# Antibody mutations against a Bacteroidaceae relaxase domain

The target is a relaxase/mobilization nuclease domain-containing protein from Bacteroidaceae.

Target sequence (residues named without a prefix): MIATILPGSSNFHAVGYNEHKVSKGVARLIEIQNFGSLGTFHKPTPSELVGYLQKYSSQNSRIRKPQFHVAISCKGHDMSEEELLDFAHQYLKEMGYGESGQPLLVYSHYDTENTHLHIITSRVAPDWKSHSTLPLLATQDLPTFL

Starting antibody Fv (heavy chain H:, light chain L:, each numbered sequentially): VH: QVQLQESGAEVMKPGASVKISCKATGYTFINYMLEWMKQRPGGGLEYIGEIVIFRNKNYYNEKFKGKATFTADTSSNTAYMQLSSLTSEDSAVYYCARDSEYDYYWGQGTTLTVSS VL: DIELTQSPATLSVTPGDSVSLSCRASQSDSISVHWYQQKSHEPPRLLIKYNEFLESGIPSRFSGSGSGTDFTLSINSVETEDFGMYFCGQYQTDLRTFGGGTKLEIK

Modelled complex:
């Protein structure tokens, strides 16, 4: 399992990146959590998702680049989407993103040899404190847990 | 180093077809989408579409459906765009480009001239 | 379709001037733009991705800003090598679209 932390942003452009692949039929939004009533009755638009993330993140304006974007993959193995998702949730918990109220998006991608996930959330904690995230480059492996 | 090497300039008659190639080096070909753009004299850029090479899935701008067809040969790391039923409106420079989240690389362009 | 309108069509400046190039989108939602420079007989070159990310190897006198429908490319202290065409393109939708361009020329 490899978790790659991707650059942050002020505009949550990672949502648009993932939704572009969804529009091409090679990615899917598999999880939407803590967006209030958004997504309860219809699939939200990319604009609605970004707007919610930006509004939520404005609670702590000291965080200039609130986007937290991570790619999760398993090189050399076929992992089920469910197995990748379980790992993604454990990873988020270990990184301090396991608190309730944190807006969370998870996309699955199958446009490459390896199915992988993209996670998008805010670095702003539910109690408006920033999460401590290390600026890790794309080469860091995470240990396997359970 | 990522490089996209396109095929050379073409001069074609109206009604013909042409196949433009884009040879990729310096990266894993199947792991990136390739886009195709048209630029007419006077500078305007138009998106023709893209191919997801690993899945062999194509997206075409509605304006170019029936005009452009994308293929790829993974054994030669080469993408192709065929333009059919050429008219003078197809005279332009055509670019391939490799998109990724934080990089964007262009081929050198292929000039197509369609003249009667 | 999202239309991008660039203004002005031509901008005449003296080297050393600081300038701003405008790109306006027809829709107000969550659009990111990329900025490209194109010199005569060359392919476009990416300068800025997602409004604000300066590409590696691009001089720091280039910067991007904007949100909603209004996006700006800024060049602090224009150099002679900066003259040419500048395009914005939007990334966010299934159909990529480009502005008509701004020609930056010497006064």
């Amino acid at each position: 399992m490899i978790a790659t932390i991707l650059p942050g942003s002020s505009n949550f452009h990672a949502v648009g990146y993932n939704e572009h692949k969804v529009s091409k039929g090679v990615a899917r939004l598999i999880e939407i959590q803590n967006f209030g009533s958004l997504g309860t009755f219809h699939k939200p638009t990319p604009s609605e998702l970004v707007g919610y993330l930006q509004k939520y993140s404005s609670q702590n304006s000291r965080i200039r680049k609130p986007q937290f974007h991570v790619a999760i993959s398993c090189k050399g193995h076929d992992m089920s989407e469910e197995e990748l998702l379980d790992f993604a949730h454990q990873y988020l918990k270990e990184m301090g993103y396991g608190e309730s109220g944190q807006p969370l998006l998870v996309y699955s991608h199958y446009d490459t040899e390896n199915t992988h996930l993209h996670i998008i959330t805010s670095r702003v904690a539910p109690d408006w404190k920033s999460h401590s995230t290390l600026p890790l480059l794309a080469t860091q492996d995470l240990p396997t847990f359970l | 180093q990522v490089q996209l090497q396109e095929s050379g300039a073409e001069v074609m008659k109206p009604g013909a077809s042409v196949k433009i190639s884009c040879k990729a080096t310096g990266y894993t070909f199947i792991n990136y989408m390739l886009e195709w753009m048209k630029q007419r004299p006077g500078g305007g850029l138009e998106y023709i579409g893209e191919i997801v090479i690993f899945r062999n899935k194509n997206y075409y701008n509605e304006k170019f459906k029936g005009k452009a067809t994308f293929t790829a040969d993974t054994s030669s790391n080469t993408a192709y765009m065929q333009l059919s039923s050429l008219t003078s409106e197809d005279s332009a420079v055509y670019y391939c480009a490799r998109d990724s989240e934080y990089d964007y690389y262009w081929g050198q362009g292929t000039t197509l001239t369609v003249s009667s | 379709d999202i239309e991008l309108t660039q203004s002005p069509a031509t901008l005449s400046v003296t080297p050393g001037d600081s300038v701003s190039l405008s790109c306006r989108a027809s829709q107000s939602d969550s659009i990111s733009v990329h900025w490209y420079q194109q010199k005569s007989h060359e392919p476009p070159r990416l300068l800025i991705k997602y409004n604000e990310f300066l590409e590696s190897g691009i001089p720091s006198r280039f910067s991007g800003s904007g949100s909603g429908t209004d996006f700006t490319l800024s060049i602090n202290s224009v150099e002679t090598e900066d003259f040419g065409m500048y395009f914005c393109g939007q990334y966010q939708t299934d159909l990529r679209t480009f502005g008509g361009g701004t020609k930056l020329e010497i006064k």

All structures and binding outcomes here are computer predictions, not measurements.

## L:Y91K

Problem: What does L:Y91K, in CDR-L3, do to the starting antibody?

Solution: It is predicted to diminish binding sharply. L:Tyr91 packs against Tyr17 on a target helix, whereas the lysine design has no reliable pose. A flexible lysine may be a poor substitute for that flat ring.

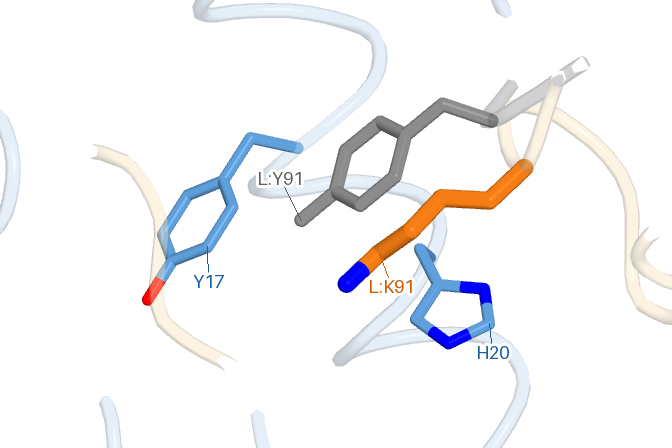
L:Y91K beside target Tyr17 and His20, with the old side chain gray, the new one orange and the target blue. These views use one predicted model apiece and draw its polar contacts as dashes; the description keeps to bonds found in a majority of the models.

## H:R55V and H:K57Y

Problem: Can CDR-H2 exchange two positive charges through H:R55V and H:K57Y?

Solution: Predicted affinity is far lower. H:Arg55 packs on Tyr110 and hydrogen-bonds to its backbone, while H:Lys57 lies against Gly25 and Val26. The mutant finds no convincing placement. Valine cannot make that side-chain bond, but either mutation could be responsible.

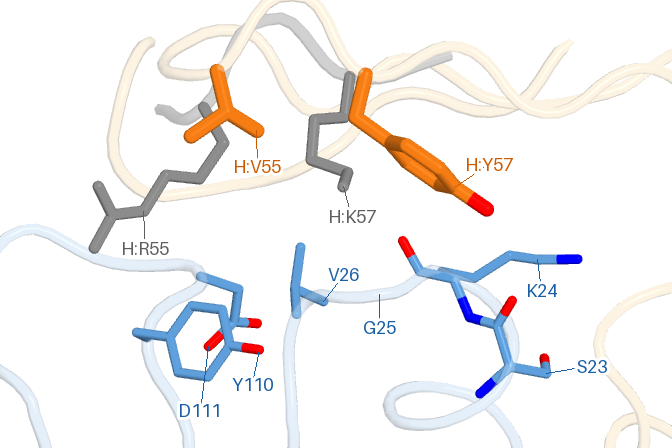
H:R55V and H:K57Y, laid onto the parent's pose, near target Gly25, Val26 and Tyr110.

## H:F54H

Problem: Is one ring as good as another in the CDR-H2 mutation H:F54H?

Solution: The modelled interface deteriorates badly. H:Phe54 rests on the target loop of Asp111, Thr112 and Glu113; with histidine, the pose is uncertain. Polar though that loop is, its carbon surfaces may prefer a hydrophobic partner.

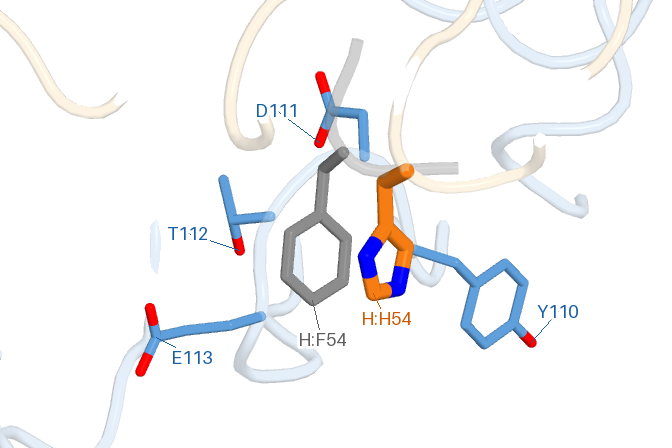
H:F54H near target Asp111, Thr112 and Glu113.

## H:K57W and L:D94E

Problem: What follows from the larger side chains of H:K57W and L:D94E?

Solution: Predicted affinity is about the same, and the parent sequence stays. Tryptophan keeps the Val26 contact but loses Gly25. Glutamate only grazes the target, without L:Asp94's backbone hydrogen bond to Lys24. H:Tyr102 gains packing on Leu6 but loses its bonds to Pro7 and His13. These losses seem tolerable or offset.

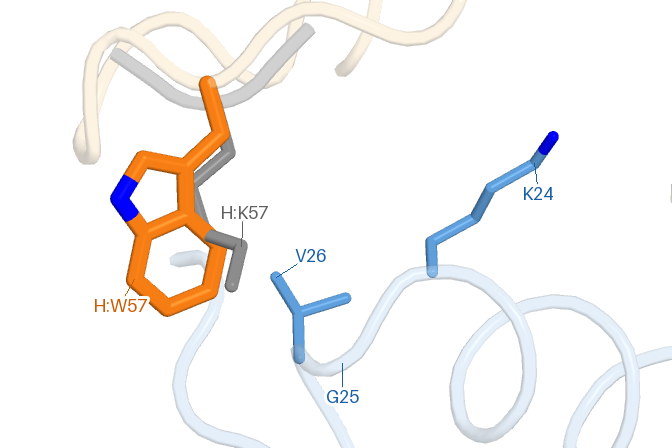
H:K57W beside target Lys24, Gly25 and Val26.

## H:F54I and L:D29S

Problem: How does H:F54I fare alongside L:D29S in CDR-L1?

Solution: The pair is predicted to diminish binding. Isoleucine holds Asp111 and Thr112 but not Glu113, while L:Ser29, like the aspartate, just brushes Ser47. New contacts form with Lys24 and Asn11, but H:Val52 leaves Asp111, H:Lys57 leaves Gly25 and H:Tyr102 loses its bond to Pro7. Neither mutation can be blamed alone.

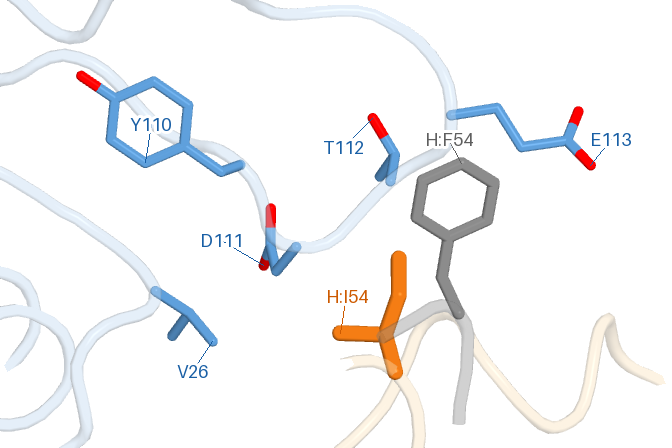
H:F54I near target Asp111, Thr112 and Glu113.

## H:V52L

Problem: What does one extra carbon do in H:V52L?

Solution: Predicted affinity is lower. H:Val52 packs on both Val26 and Asp111, but leucine keeps only Val26. H:Lys57 also loses Gly25, though H:Tyr102 gains Leu6. Compact valine probably fits better between these target loops.

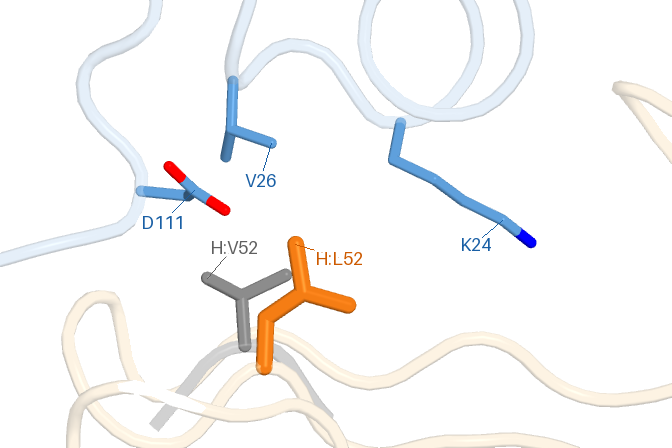
H:V52L with target Lys24, Val26 and Asp111.

## H:F54M and H:Y59N

Problem: What if H:F54M and H:Y59N remove two aromatic rings from CDR-H2?

Solution: The modelled interface deteriorates severely. H:Phe54 covers the Asp111 loop and H:Tyr59 packs on Lys24; without them, no dependable pose emerges. Lost packing at either site could explain this.

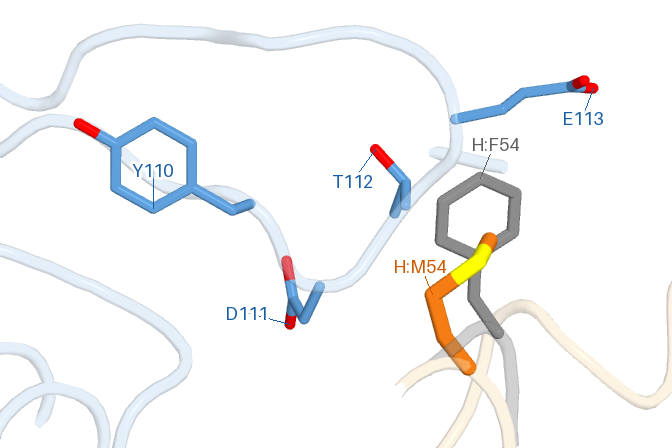
H:F54M near target Asp111, Thr112 and Glu113.

## H:E101H and L:D94T

Problem: How does replacing an acid in each CDR3, by H:E101H and L:D94T, play out?

Solution: This design is predicted to diminish binding greatly. In the parent sequence, H:Glu101 packs on Tyr17 and hydrogen-bonds to His69 on a target strand, and L:Asp94 has its backbone bond to Lys24. The mutant cannot be placed reliably. Losing the carboxylate at His69 is a plausible but unisolated cause.

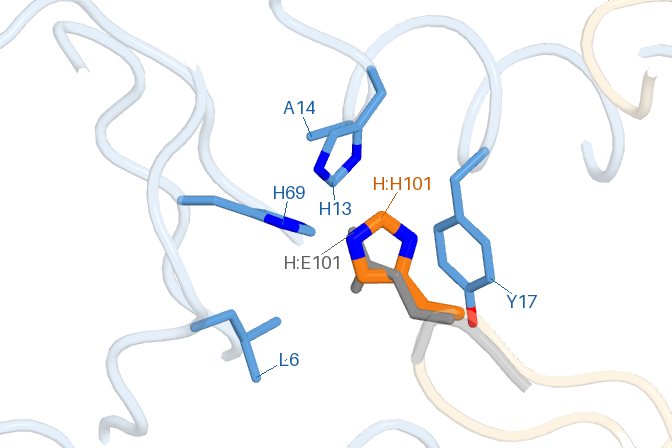
H:E101H with target His13, Tyr17 and His69.

## H:F54Q

Problem: Can an amide stand in for the ring in H:F54Q?

Solution: Predicted affinity is much lower. Phenylalanine's packing on Asp111, Thr112 and Glu113 gives way to an unresolved pose. As with histidine, a polar side chain seems ill suited here.

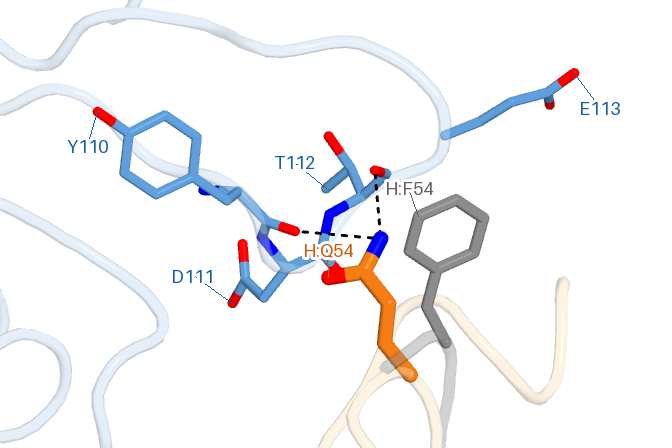
H:F54Q beside target Asp111, Thr112 and Glu113.

## L:Y50L

Problem: What happens when L:Y50L makes this CDR-L2 position aliphatic?

Solution: The modelled interface deteriorates markedly. L:Tyr50 packs on His13 and makes a backbone hydrogen bond with Asn11; the leucine design has no trustworthy pose. Backbone bonding needs no particular side chain, so the missing ring is the likelier cause.

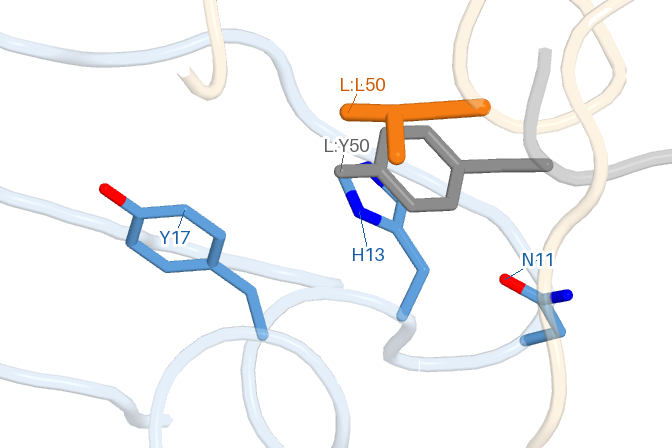
L:Y50L near target Asn11, His13 and Tyr17.

## H:M33F

Problem: How does CDR-H1 respond to the added ring of H:M33F?

Solution: The mutation is predicted to boost binding and enters the parent sequence. Methionine packs only on Lys21, whereas phenylalanine also reaches Val26 and Asp111. Bridging the helix and neighbouring loops apparently outweighs the loss of L:Tyr91's packing on Tyr17.

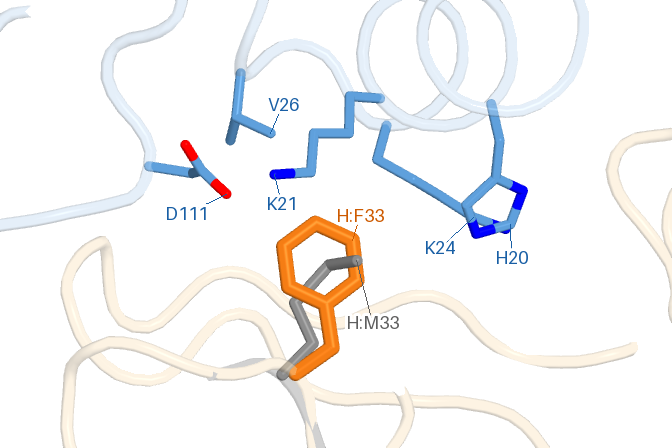
H:M33F among target Lys21, Val26 and Asp111.

## L:T93L

Problem: What does the longer, nonpolar side chain of L:T93L do in CDR-L3?

Solution: Predicted affinity is higher, so the mutation is carried forward. In the current parent sequence, L:Thr93 hardly meets His20. Leucine packs on Glu19 and Ser23, with backbone hydrogen bonds to His20 and Ser23. Its reach probably helps seat the loop against the helix.

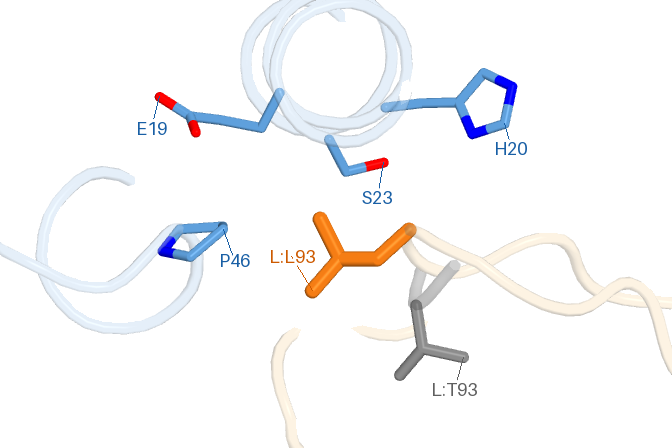
L:T93L beside target Glu19, His20 and Ser23.

## H:E101D and L:Y91F

Problem: What comes of the conservative pair H:E101D and L:Y91F?

Solution: The modelled interface deteriorates drastically. H:Glu101 contacts Tyr17 and His69, and L:Tyr91 now packs on and hydrogen-bonds to His20. The mutant has no credible pose. Aspartate shortens the acid's reach and phenylalanine lacks the hydroxyl, so either could break a bond to histidine.

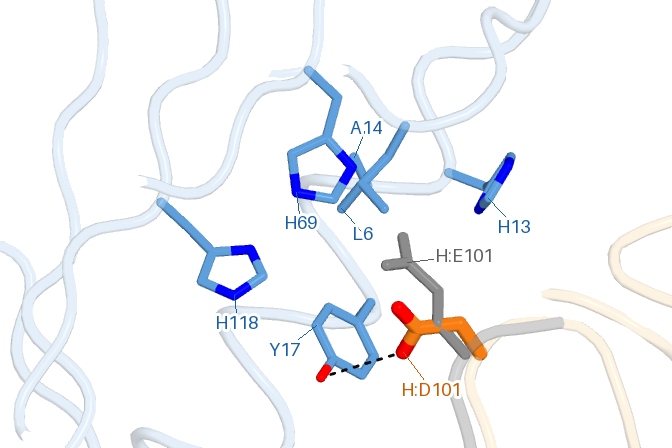
H:E101D with target Tyr17, His69 and His118.

## H:I30V

Problem: Does trimming a carbon with H:I30V matter in CDR-H1?

Solution: Predicted affinity is essentially unchanged, and the parent sequence keeps isoleucine. Both residues pack on Glu113, so the extra carbon appears dispensable.

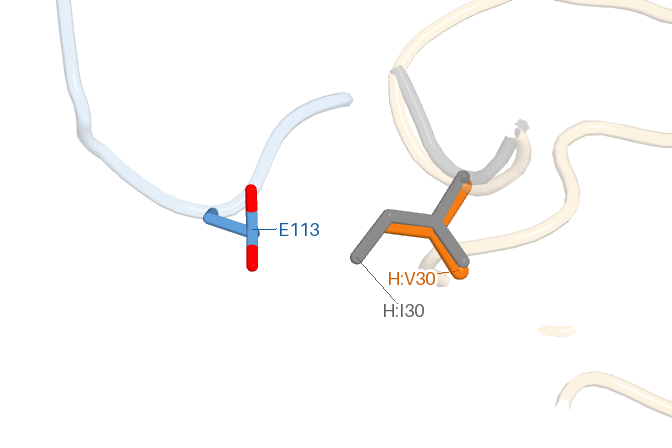
H:I30V next to target Glu113.

## H:S100I and L:S32A

Problem: What if two serines turn nonpolar through H:S100I and L:S32A?

Solution: Together they are predicted to diminish binding steeply. H:Ser100 only skims Tyr17, and L:Ser32 only skims Asn11 and His13, yet the mutant has no reliable pose. Such faint contacts do not explain the result.

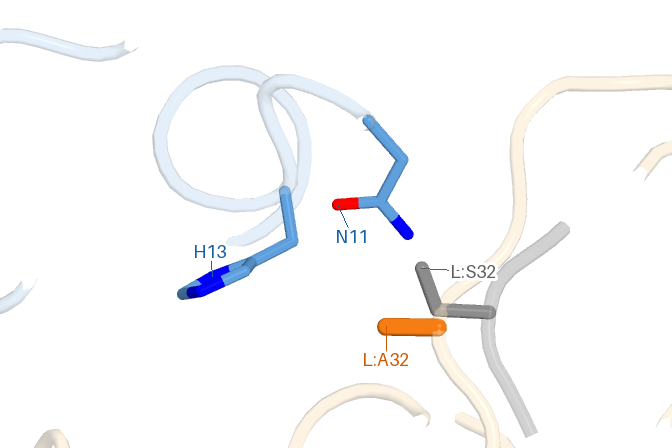
L:S32A near target Asn11 and His13.

## H:N31H and L:Y91R

Problem: How do H:N31H in CDR-H1 and L:Y91R in CDR-L3 fare together?

Solution: The modelled interface improves, and both join the parent sequence. H:His31 keeps asparagine's packing on Thr112 and hydrogen bond to Glu113, but not the packing or backbone bond at Glu113. L:Arg91 preserves tyrosine's bond and packing at His20, despite sitting near the like-charged Lys24. H:Phe33 shifts from Lys21 and Asp111 to His20 and Lys24, H:Val52 gains Lys24, and H:Ile30 leaves Glu113.

Neither mutation earns the credit alone. Arginine's flat guanidinium may mimic tyrosine better than lysine does, though lysine was tried in a different parent sequence.

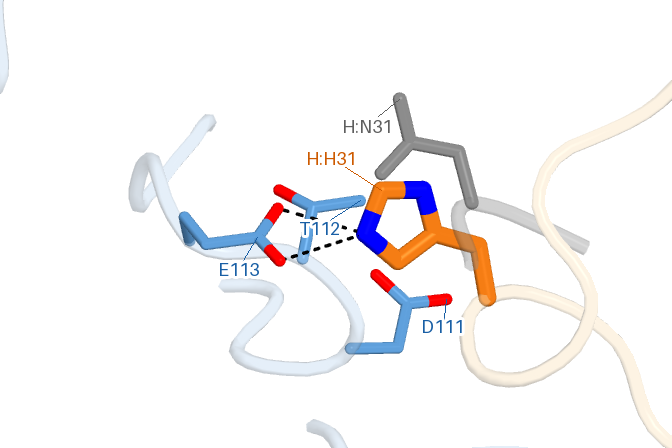
H:N31H near target Asp111, Thr112 and Glu113.

## H:F54I and L:S30V

Problem: What does H:F54I do when paired with L:S30V in CDR-L1?

Solution: Predicted affinity is higher, and both mutations are kept. Isoleucine retains Asp111 but gives up Thr112. L:Val30 has no stable target contact where serine packed on Val50, but neighbouring L:Ile31 now packs on Val50 and Asn11. L:Asp94 gains a hydrogen bond to Ser23. L:Leu93 loses a backbone bond to Lys24, and L:Arg91 is no longer close to that charge.

The benefit may lie in this rearrangement. H:F54I also appeared in a design with lower predicted affinity, so context seems to matter.

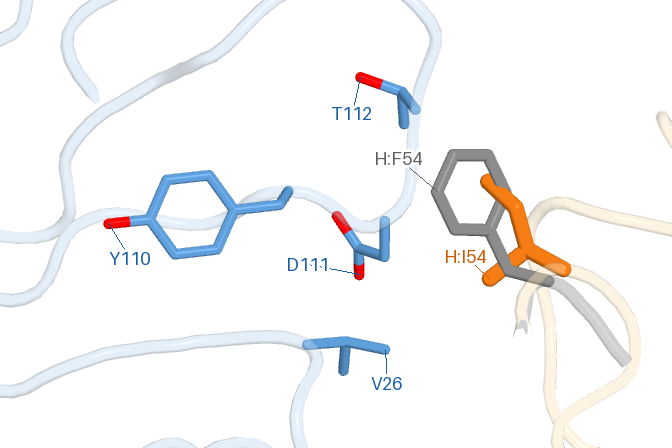
H:F54I with target Val26, Asp111 and Thr112.

## The resulting antibody

The best design carries H:N31H, H:M33F, H:F54I, L:S30V, L:Y91R and L:T93L. Its modelled interface is confident, and its predicted affinity is far higher than at the start.

Its sequence: VH: QVQLQESGAEVMKPGASVKISCKATGYTFIHYFLEWMKQRPGGGLEYIGEIVIIRNKNYYNEKFKGKATFTADTSSNTAYMQLSSLTSEDSAVYYCARDSEYDYYWGQGTTLTVSS VL: DIELTQSPATLSVTPGDSVSLSCRASQSDVISVHWYQQKSHEPPRLLIKYNEFLESGIPSRFSGSGSGTDFTLSINSVETEDFGMYFCGQRQLDLRTFGGGTKLEIK

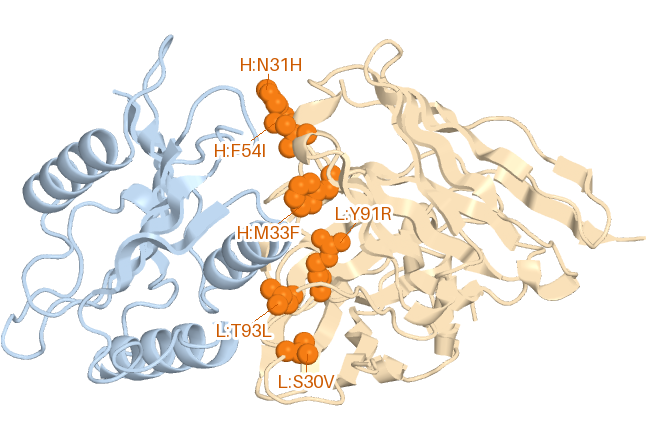
The whole final complex, with the target pale blue, the antibody pale orange and mutated side chains as orange spheres.

## What the target wants

The predictions favor broad packing on the helix bearing His20 and Lys24. Single mutations support an aromatic ring at H:33 and leucine at L:93. At L:91, tyrosine or arginine can both pack on His20 and hydrogen-bond to it. In the final model, H:Glu50 and L:Asp94 form salt bridges with Lys24, while H:Tyr59 packs against it.

Around His13, Tyr17 and His69, the predictions favor keeping the ring of L:Tyr50 and probably the full-length acid of H:Glu101. H:Tyr102 packs on Pro7 and His13, and L:Glu52 bonds to Ser10, though neither was mutated.

The Asp111 loop appears to prefer phenylalanine or, in a suitable context, isoleucine at H:54, with a hydrogen-bonding residue at H:31 for Glu113. H:52 does best with compact valine, while H:30 accepts valine or isoleucine.

The predictions argue against polar residues at H:54, leucine at H:52 or L:50, and lysine at L:91. They also urge caution with H:Arg55, H:Tyr59, H:Ser100 and L:Ser32, each replaced only within a pair of mutations that sharply lowers predicted affinity.